A protein surface that mixes charged side chains, greasy ones and exposed strand backbone poses a chemical problem: a binder must cover the nonpolar parts while replacing the water it strips from the polar ones. The surface here belonged to the host cell division inhibitor Icd-like protein of Enterobacterales, and the binder was an antibody Fv. All structures were modeled, so every effect on binding is a prediction rather than a measurement.

Target sequence: MAGLQSTQTRPKFQYRFLALRRHSPNTAPRPLAVEAHSEAEARRYLEPDFILVFAGRLPVQEVRHV

Starting antibody: VH: QVQLQESGPGLVKPSETLSLTCTVSGGYDENYIYIYGWIRQPPGKGLEWIGSIRPSGSTNYNPSLKSRVTISVDTSKNQFSLKMNSMTAADTAVYYCARSEIPITEDGRITIYHNLNYWGQGTLVTVSS VL: QSALTQPPSVSGAPGQRVAISCTGSSASDIDIDNIHWYQQLPRTAPKLLIYGNDKRPSGVPDRFSGSQSGTSASLVITGLQPEDEADYFCQSYDISLSADVFGTGTKVTVL

In silico complex, binder last:
């Protein structure tokens, strides 16, 4: 398990989606994964370009700072 | 190789509307997310982000400027534009356009960066009677 | 105006090391894991120098490096050269406002 950060850093997760690009409708849906602090952040970043179906969240490995 | 070039008038009268266009030369790659931005720099001062637009037309604006800024895109011409209403002397600045390029890996992974990869050369806009 | 604060200036002799800090305001929601750095030579557009705190685009010399610790990020220039005399800006993203934010800027002078 990765080391814990202080309360000054916010953890990221890998947010996973099935995604269809809005301006290229001839393409098939594809899986996308993005590191973000929340699903809302991930959606704000991706939804302008993609139609998204949420597919889960996984932890991201954290590096302990000395 | 990507190039961005700003065009528009260099002189704007107080209270009038600034209109600038950025022309983008360079190919589109489905393995990238492209975000286009406008940034300004008053003479001798720092950089201020104005806003951004995506090829879909979706925009984000600097909250302090949002009430008087409109950014638009015309993908058929590879252009995006800035309109800023109610110009004052405080709006005298070099205006830059820029593009962010966010890669999507072969397995669909994206790391969200908000960096600006390519910049135009800038155009000075003076607000004066 | 800026939620990211930098020292106004730093200086060094050729061959020396200089460091530039970029510190987020405690009142802001800056994504400290995504600090970017730009070099602006006199009368030119900014150029991306470092992204994602520590990543260097192709073509940027390895004497430029970035790091992040706590609420602060740093750009380090080793082996300082006369052509490194420029303005340097950090930049990040305010998560709550969905807005890009530039640092106050630092002038690097080569003595």
């Amino acid at each position: 398990m990765a080391g814990l950060q202080s309360t000054q850093t916010r953890p990221k997760f890998q947010y996973r989606f099935l995604a269809l690009r809005r301006h290229s409708p001839n393409t098939a849906p594809r899986p996308l994964a993005v590191e973000a602090h929340s699903e809302a952040e991930a959606r704000r970043y991706l939804e302008p370009d993609f139609i998204l179906v949420f597919a889960g969240r996984l932890p991201v490995q954290e590096v302990r700072h000395v | 190789q990507v190039q961005l070039q700003e065009s528009g008038p260099g002189l704007v009268k107080p209270s009038e509307t600034l209109s600038l266009t950025c022309t983008v030369s360079g190919g589109y790659d489905e393995n990238y997310i492209y975000i286009y931005g406008w940034i300004r720099q008053p003479p001798g001062k720092g950089l201020e982000w104005i806003g951004s637009i995506r090829p879909s037309g979706s925009t984000n604006y600097n909250p302090s400027l949002k009430s008087r800024v409109t950014i638009s895109v015309d993908t058929s011409k590879n252009q995006f534009s800035l309109k800023m209403n109610s110009m004052t002397a405080a709006d005298t600045a070099v205006y830059y356009c820029a593009r962010s390029e966010i890669p999507i890996t072969e397995d669909g992974r994206i790391t969200i960066y908000h960096n600006l990869n390519y910049w135009g050369q800038g155009t000075l806009v003076t607000v004066s009677s | 105006q800026s939620a990211l604060t930098q020292p106004p200036s730093v200086s060094g002799a050729p061959g020396q090391r200089v460091a530039i800090s970029c510190t987020g305001s405690s009142a802001s929601d800056i994504d400290i894991d995504n600090i970017h750095w730009y070099q602006q030579l006199p009368r030119t557009a900014p150029k991306l120098l470092i992204y994602g705190n520590d990543k260097r685009p192709s073509g940027v010399p390895d004497r430029f490096s970035g790091s992040q610790s706590g609420t602060s990020a740093s750009l380090v220039i080793t082996g300082l050269q006369p052509e490194d005399e420029a303005d340097y800006f950090c930049q990040s993203y305010d998560i709550s406002l969905s807005a890009d934010v530039f640092g106050t800027g630092t002038k690097v002078t080569v003595l």

Numbering runs sequentially along each chain. Antibody residues are marked VH or VL, and unmarked residues belong to the target. Each design was made from, and compared with, the working design, meaning the best so far.

The first design, VH Tyr32Asn with VL Asp29Trp, scored about level with the start. VH 32 lost its backbone hydrogen bond to Arg21, and VL 29 traded a salt bridge with Arg10 for packing against it. The pose shifted, and neither substitution was kept.

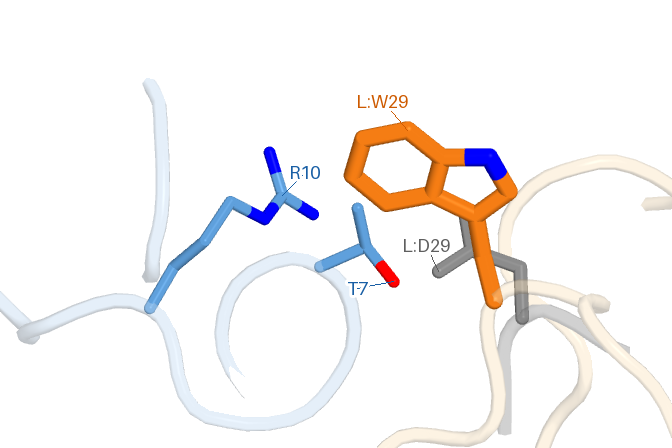
VL Asp29Trp beside Thr7 and Arg10, with the old side chain gray, the new one orange and target residues blue. These views use one predicted model apiece and draw its polar contacts as dashes; a bond that most other predictions lack is treated as absent in the text.

VH Tyr113Phe with VL Ser98Thr left predicted binding about the same. VH 113 lost its backbone hydrogen bond to Tyr45, but in a shifted pose VH His114 bonded to that tyrosine, perhaps compensating. The threonine packed against Arg44.

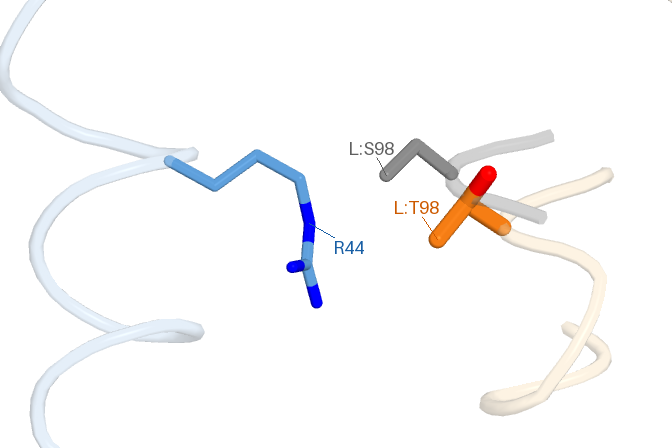
VL Ser98Thr beside Arg44.

VH Tyr28Asp made little predicted difference. The tyrosine had hydrogen-bonded to Arg21 and His23, whereas the shorter aspartate found no steady partner. Those bonds were probably worth little, as is common where water competes.

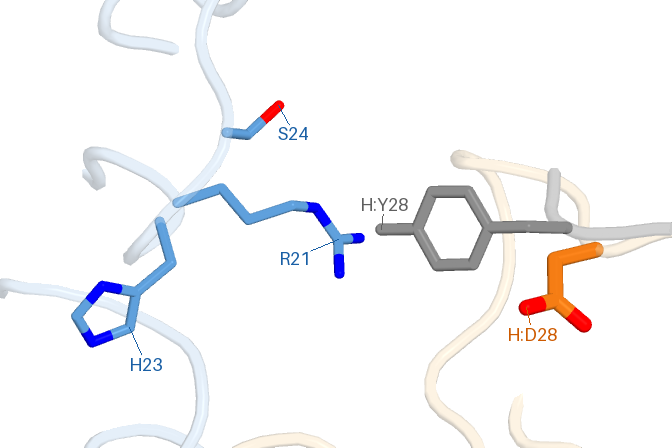
VH Tyr28Asp near Arg21, His23 and Ser24.

VH Gly108Leu, VH Ile110Trp and VL Asp29Glu together were predicted to bind worse. Both VH positions, in CDR-H3, had paired backbone to backbone with Ala33, and both lost that pairing as the pose moved. The tryptophan packed on Leu32 and Leu46 but left Val34, and the glutamate lost the Arg10 salt bridge. Added bulk may have pushed the loop off the target's strand.

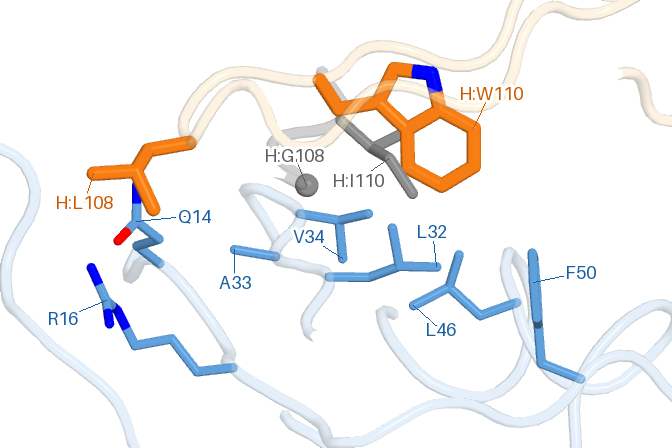
VH Ile110Trp and VH Gly108Leu among Gln14, Leu32, Ala33, Val34 and Leu46.

VH Ser58Trp with VL Ile95Tyr scored about even with the working design. The tryptophan added Arg44 to the serine's contact with Pro48, and the tyrosine stayed on His37 while hydrogen-bonding to Glu41. Extra contacts did not bring a better prediction.

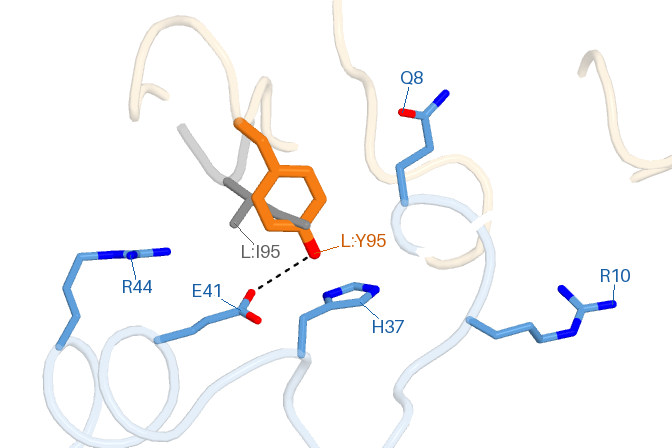
VL Ile95Tyr near His37, Glu41 and Arg44.

Combining VH Ile33Leu, Ile104Asn and Ile110Thr gave a far poorer predicted binder. It could not be placed reliably on the target, so its contacts were unknown. VH Ile33 had rested on Phe50, and VH Ile110 on Leu32 and Val34, while VH Ile104 grazed Leu32 and Phe50. Making two of these polar plausibly weakened a hydrophobic patch.

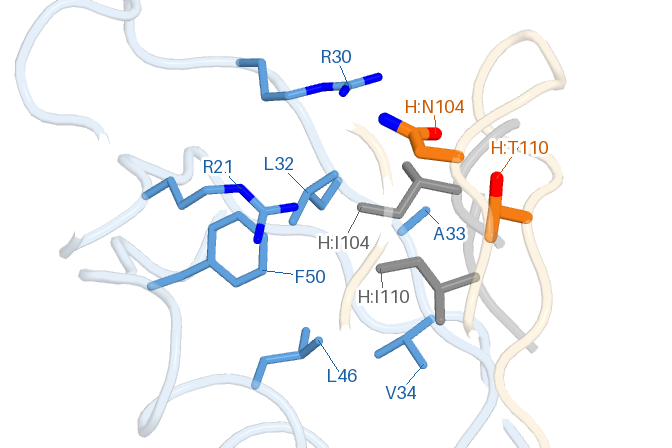
VH Ile110Thr and VH Ile104Asn, laid onto the earlier pose, near Leu32, Val34, Leu46 and Phe50.

With VH Gly108Asp, predicted binding hardly moved. The aspartate preserved the Ala33 pairing, packed on Pro31 and formed a salt bridge with Arg30, but VH Thr105 lost its backbone bond to that arginine. Glycine was therefore not essential here.

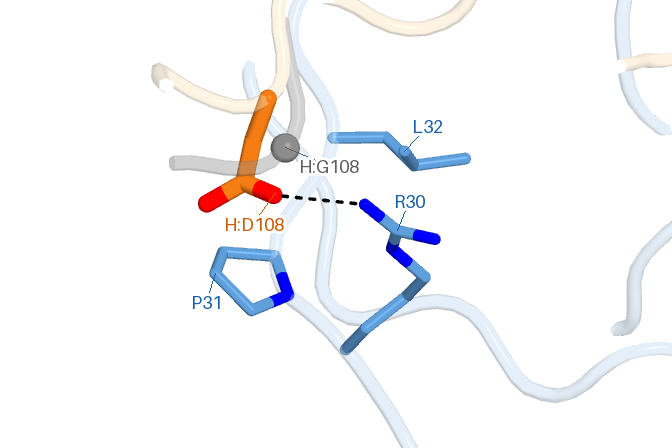
VH Gly108Asp beside Arg30, Pro31 and Leu32.

VH Ile110Leu scored on a par with the working design. Leucine retained the Ala33 pairing and the packing on Leu32 and Val34, and also reached Leu46. An aliphatic side chain of the same size seemed to serve equally well.

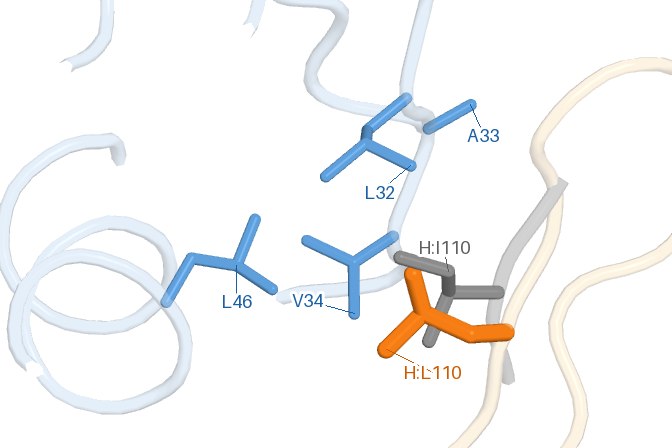
VH Ile110Leu with Leu32, Ala33, Val34 and Leu46.

VH Arg54Leu was predicted to bind better, and became the working design. The arginine, in CDR-H2, had packed on Tyr45 and Pro48, hydrogen-bonded to the Tyr45 backbone and formed a salt bridge with Asp49. Leucine simply packed on Arg44 and Tyr45. As the pose shifted, VH Ile33 moved from Phe50 to Tyr45, and VH Glu30 gained a salt bridge with Arg21. Leucine may have covered the tyrosine without the cost of dehydrating a charge close to Arg44.

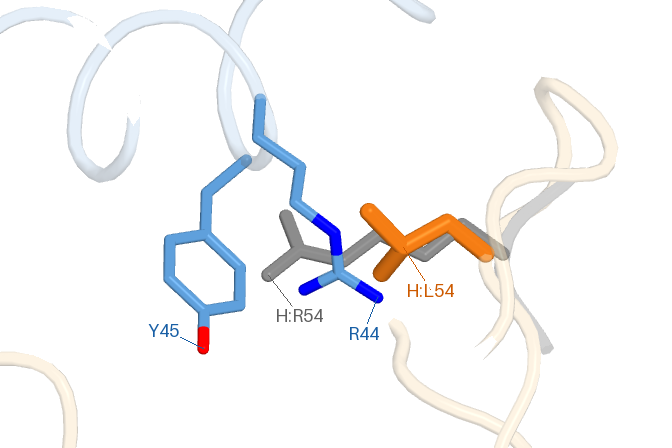
VH Arg54Leu beside Arg44 and Tyr45, with the old binder laid onto the new pose.

VL Ile30Val produced no clear change in predicted binding. The smaller side chain lost contact with Leu4, suggesting that this packing near the target's N-terminus mattered little.

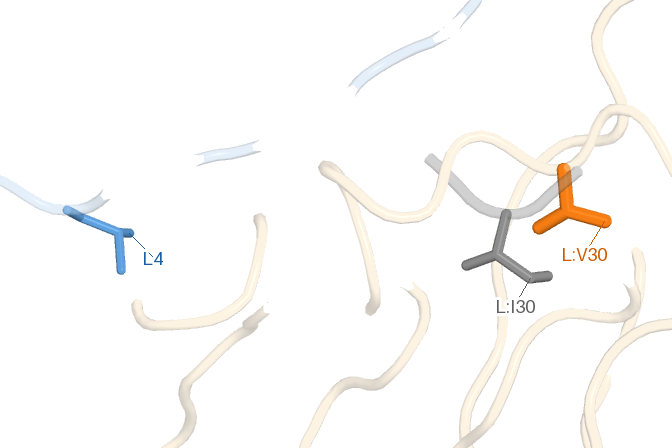
VL Ile30Val near Leu4.

VH Pro55Arg with VH Thr111Ile scored above the working design, and both were carried forward. The arginine replaced packing on Pro48 with a salt bridge to Asp49, and the isoleucine packed against Glu35, which threonine had only brushed. VH Ser58 also gained a backbone bond to Arg44. Either substitution could have supplied the benefit.

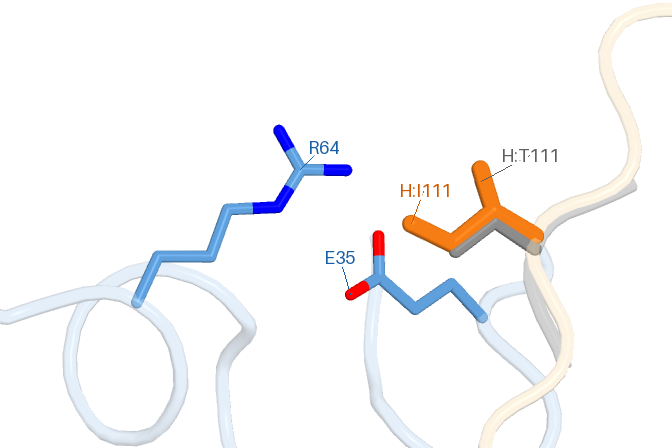
VH Thr111Ile near Glu35 and Arg64.

VH Ile33Ala, VL Ser26Glu and VL Ser96His together were predicted to bind about as well as before. Alanine largely gave up Tyr45, but VH Ile102 and VH His114 packed there, possibly filling in. Both new VL side chains only skimmed the target.

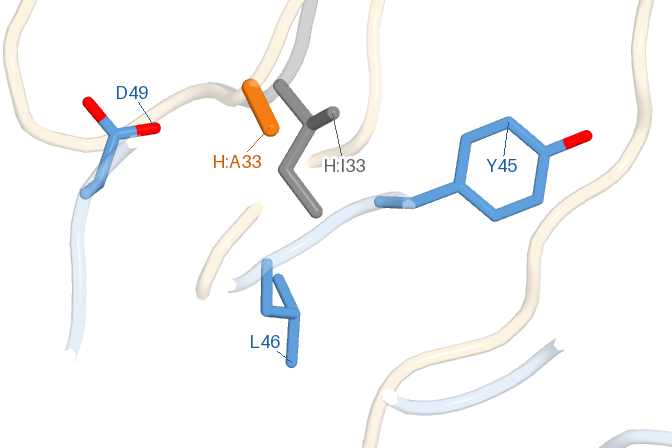
VH Ile33Ala near Tyr45, Leu46 and Asp49.

VH Leu54Tyr, VL Ser28Ala and VL Asp33Ile scored far below the working design. The tyrosine packed on Tyr45 and Pro48 instead of Arg44 and Tyr45, and the altered pose separated VH Ile35 from Tyr45 and VH Ser58 from Arg44. VL 33 exchanged salt bridges with Lys12 and Arg64 for packing on Thr9, while VL 28 remained out of contact. Crowding or the lost charge could have been responsible.

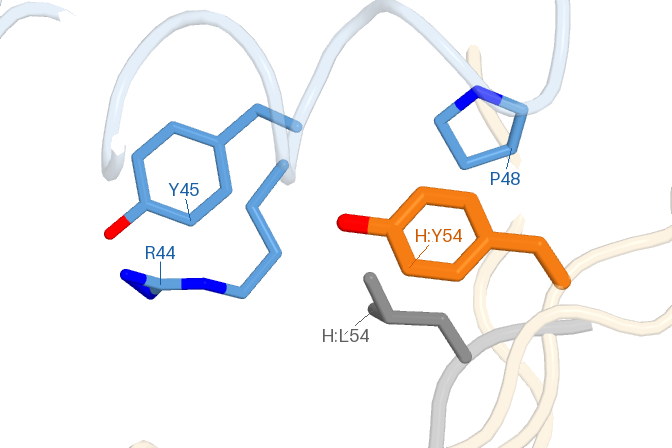
VH Leu54Tyr with Arg44, Tyr45 and Pro48.

For VH Glu30Gln with VH Ser58Glu, the prediction was essentially unchanged. Glutamine still touched Arg21 but could not form a salt bridge, while the new glutamate made one with Arg44 in place of serine's hydrogen bonds. These effects may have canceled, or both been small.

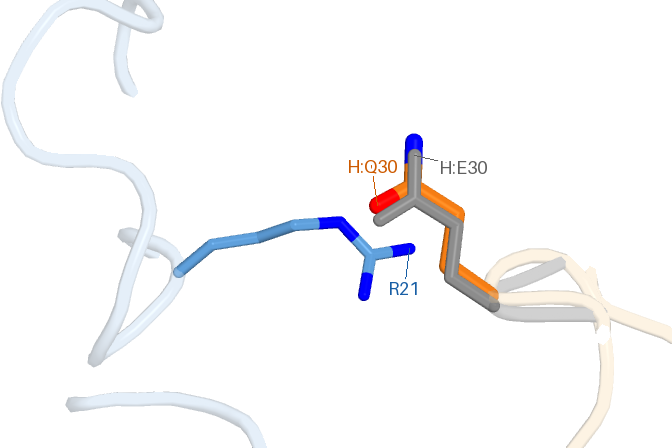
VH Glu30Gln beside Arg21.

VH Ile35Val, VH Ser100Glu and VL Asp100Leu yielded a better predicted binder, which became the working design. Valine packed on Tyr45 as isoleucine had, and neither position 100 steadily touched the target before or after, so direct contacts did not explain the gain. The effect may have been indirect: in a shifted pose, VH Ile112 paired with the Glu35 backbone, VH Ile102 packed on Tyr45 and VH His114 hydrogen-bonded to Glu41.

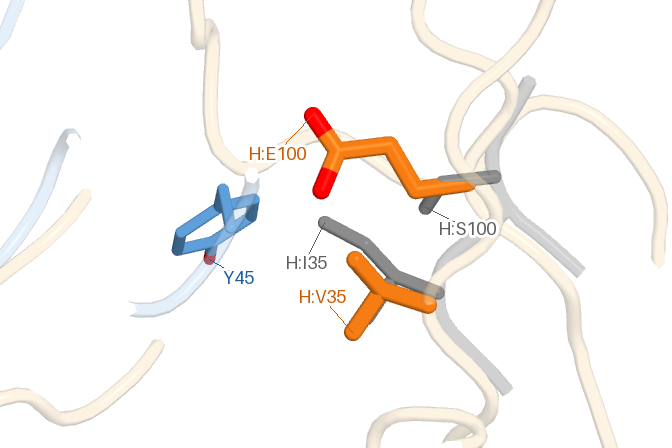
VH Ile35Val and VH Ser100Glu, shown with Tyr45.

VH Glu106Ser with VL Ile95Val was neither a better nor a poorer predicted binder. VH 106 bonded to Arg30 through its backbone, which serine could also do. Valine held His37 but no longer reached Arg10.

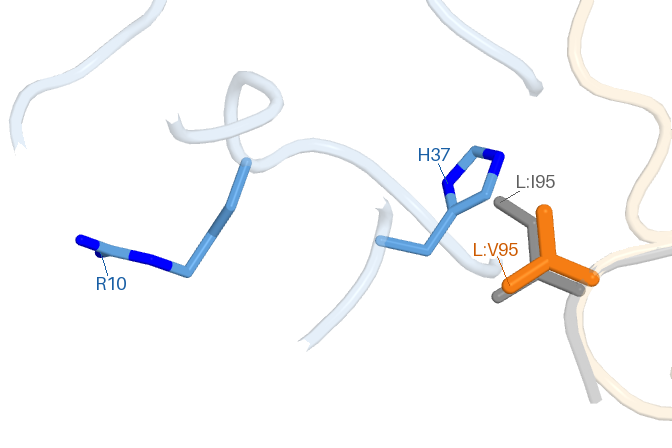
VL Ile95Val near Arg10 and His37.

VH Glu30Pro with VH Gly108Arg was predicted to bind far worse. Proline kept the backbone bond to Arg21 but lost the packing and salt bridge. VH 108 lost the Ala33 pairing, and VH Thr105 and VH Glu106 let go of Arg30. Since aspartate had been tolerated at VH 108, repulsion from Arg30 was a plausible cause, though the proline may have contributed.

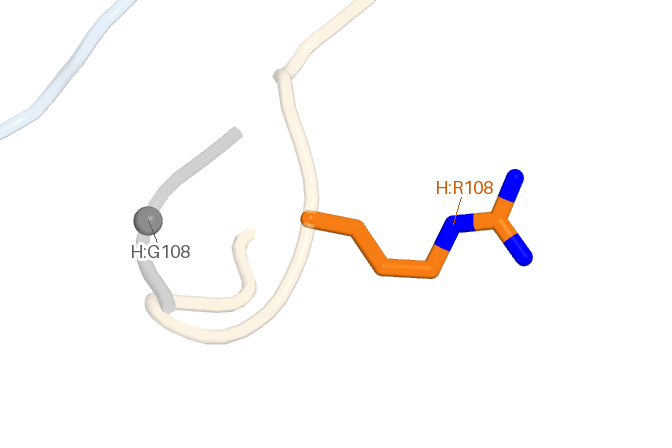
VH Gly108Arg, with the old binder laid onto the new pose and no target residue close enough to draw.

VH Ile110Arg, VL Asn34Asp and VL Ile95Gln made a much poorer predicted binder. The arginine kept a backbone bond with Glu35 but lost Ala33 and the packing on Leu32, Val34 and Leu46. The pose shifted, and neighboring CDR-H3 bonds to Arg30 and Glu35 vanished. The aspartate gained a salt bridge with Lys12, and the glutamine left Arg10 but hydrogen-bonded to His37. Placing a charge on a hydrophobic patch was the likeliest cause.

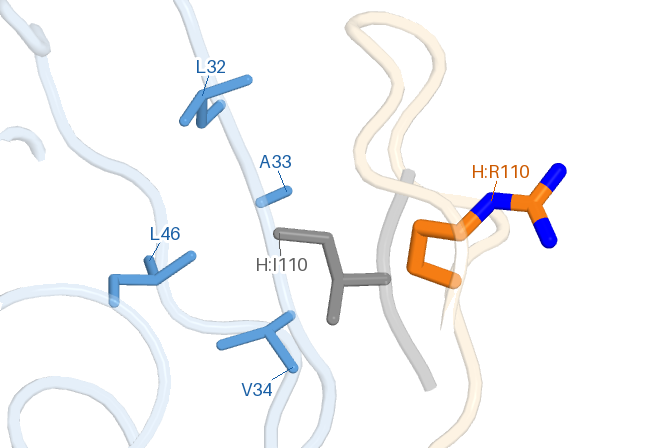
VH Ile110Arg with Leu32, Ala33, Val34 and Leu46.

The best design overall carried VH Ile35Val, Arg54Leu, Pro55Arg, Ser100Glu and Thr111Ile, plus VL Asp100Leu. It scored far above the start, with a confidently modeled interface.

Final antibody: VH: QVQLQESGPGLVKPSETLSLTCTVSGGYDENYIYVYGWIRQPPGKGLEWIGSILRSGSTNYNPSLKSRVTISVDTSKNQFSLKMNSMTAADTAVYYCAREEIPITEDGRIIIYHNLNYWGQGTLVTVSS VL: QSALTQPPSVSGAPGQRVAISCTGSSASDIDIDNIHWYQQLPRTAPKLLIYGNDKRPSGVPDRFSGSQSGTSASLVITGLQPEDEADYFCQSYDISLSALVFGTGTKVTVL

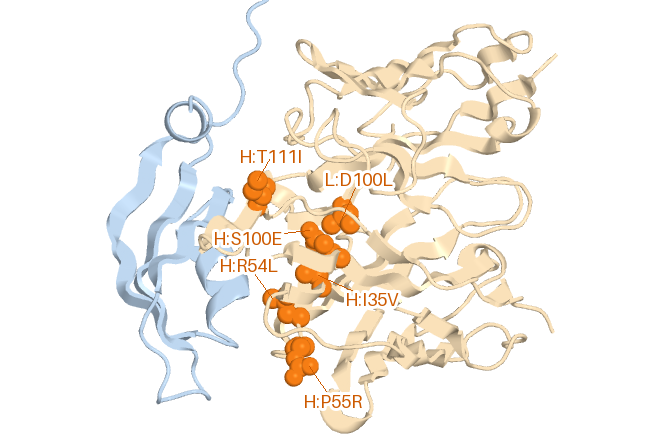
The final complex, with the target pale blue, the binder pale orange and side chains that differ from the start as orange spheres.

The predictions favored a CDR-H3 that paired with the backbone of Ala33 and Glu35 through VH 108, 110 and 112, with isoleucine or leucine at VH 110 covering Leu32, Val34 and Leu46. They also favored aliphatic side chains around Tyr45, at VH 35, 102, 112 and especially 54, where leucine gave the only gain traceable to a single substitution. Around this core, VH Glu30 met Arg21, VH Ser58 met Arg44, acidic VL residues met Arg10 and Lys12, and VL Ile95 packed on His37, but many changes there had little net effect.

The changes to avoid, though each was tested only alongside others, were a bulky, polar or charged residue at VH 110, leucine or arginine in place of glycine or aspartate at VH 108, and tyrosine at VH 54 combined with loss of VL Asp33.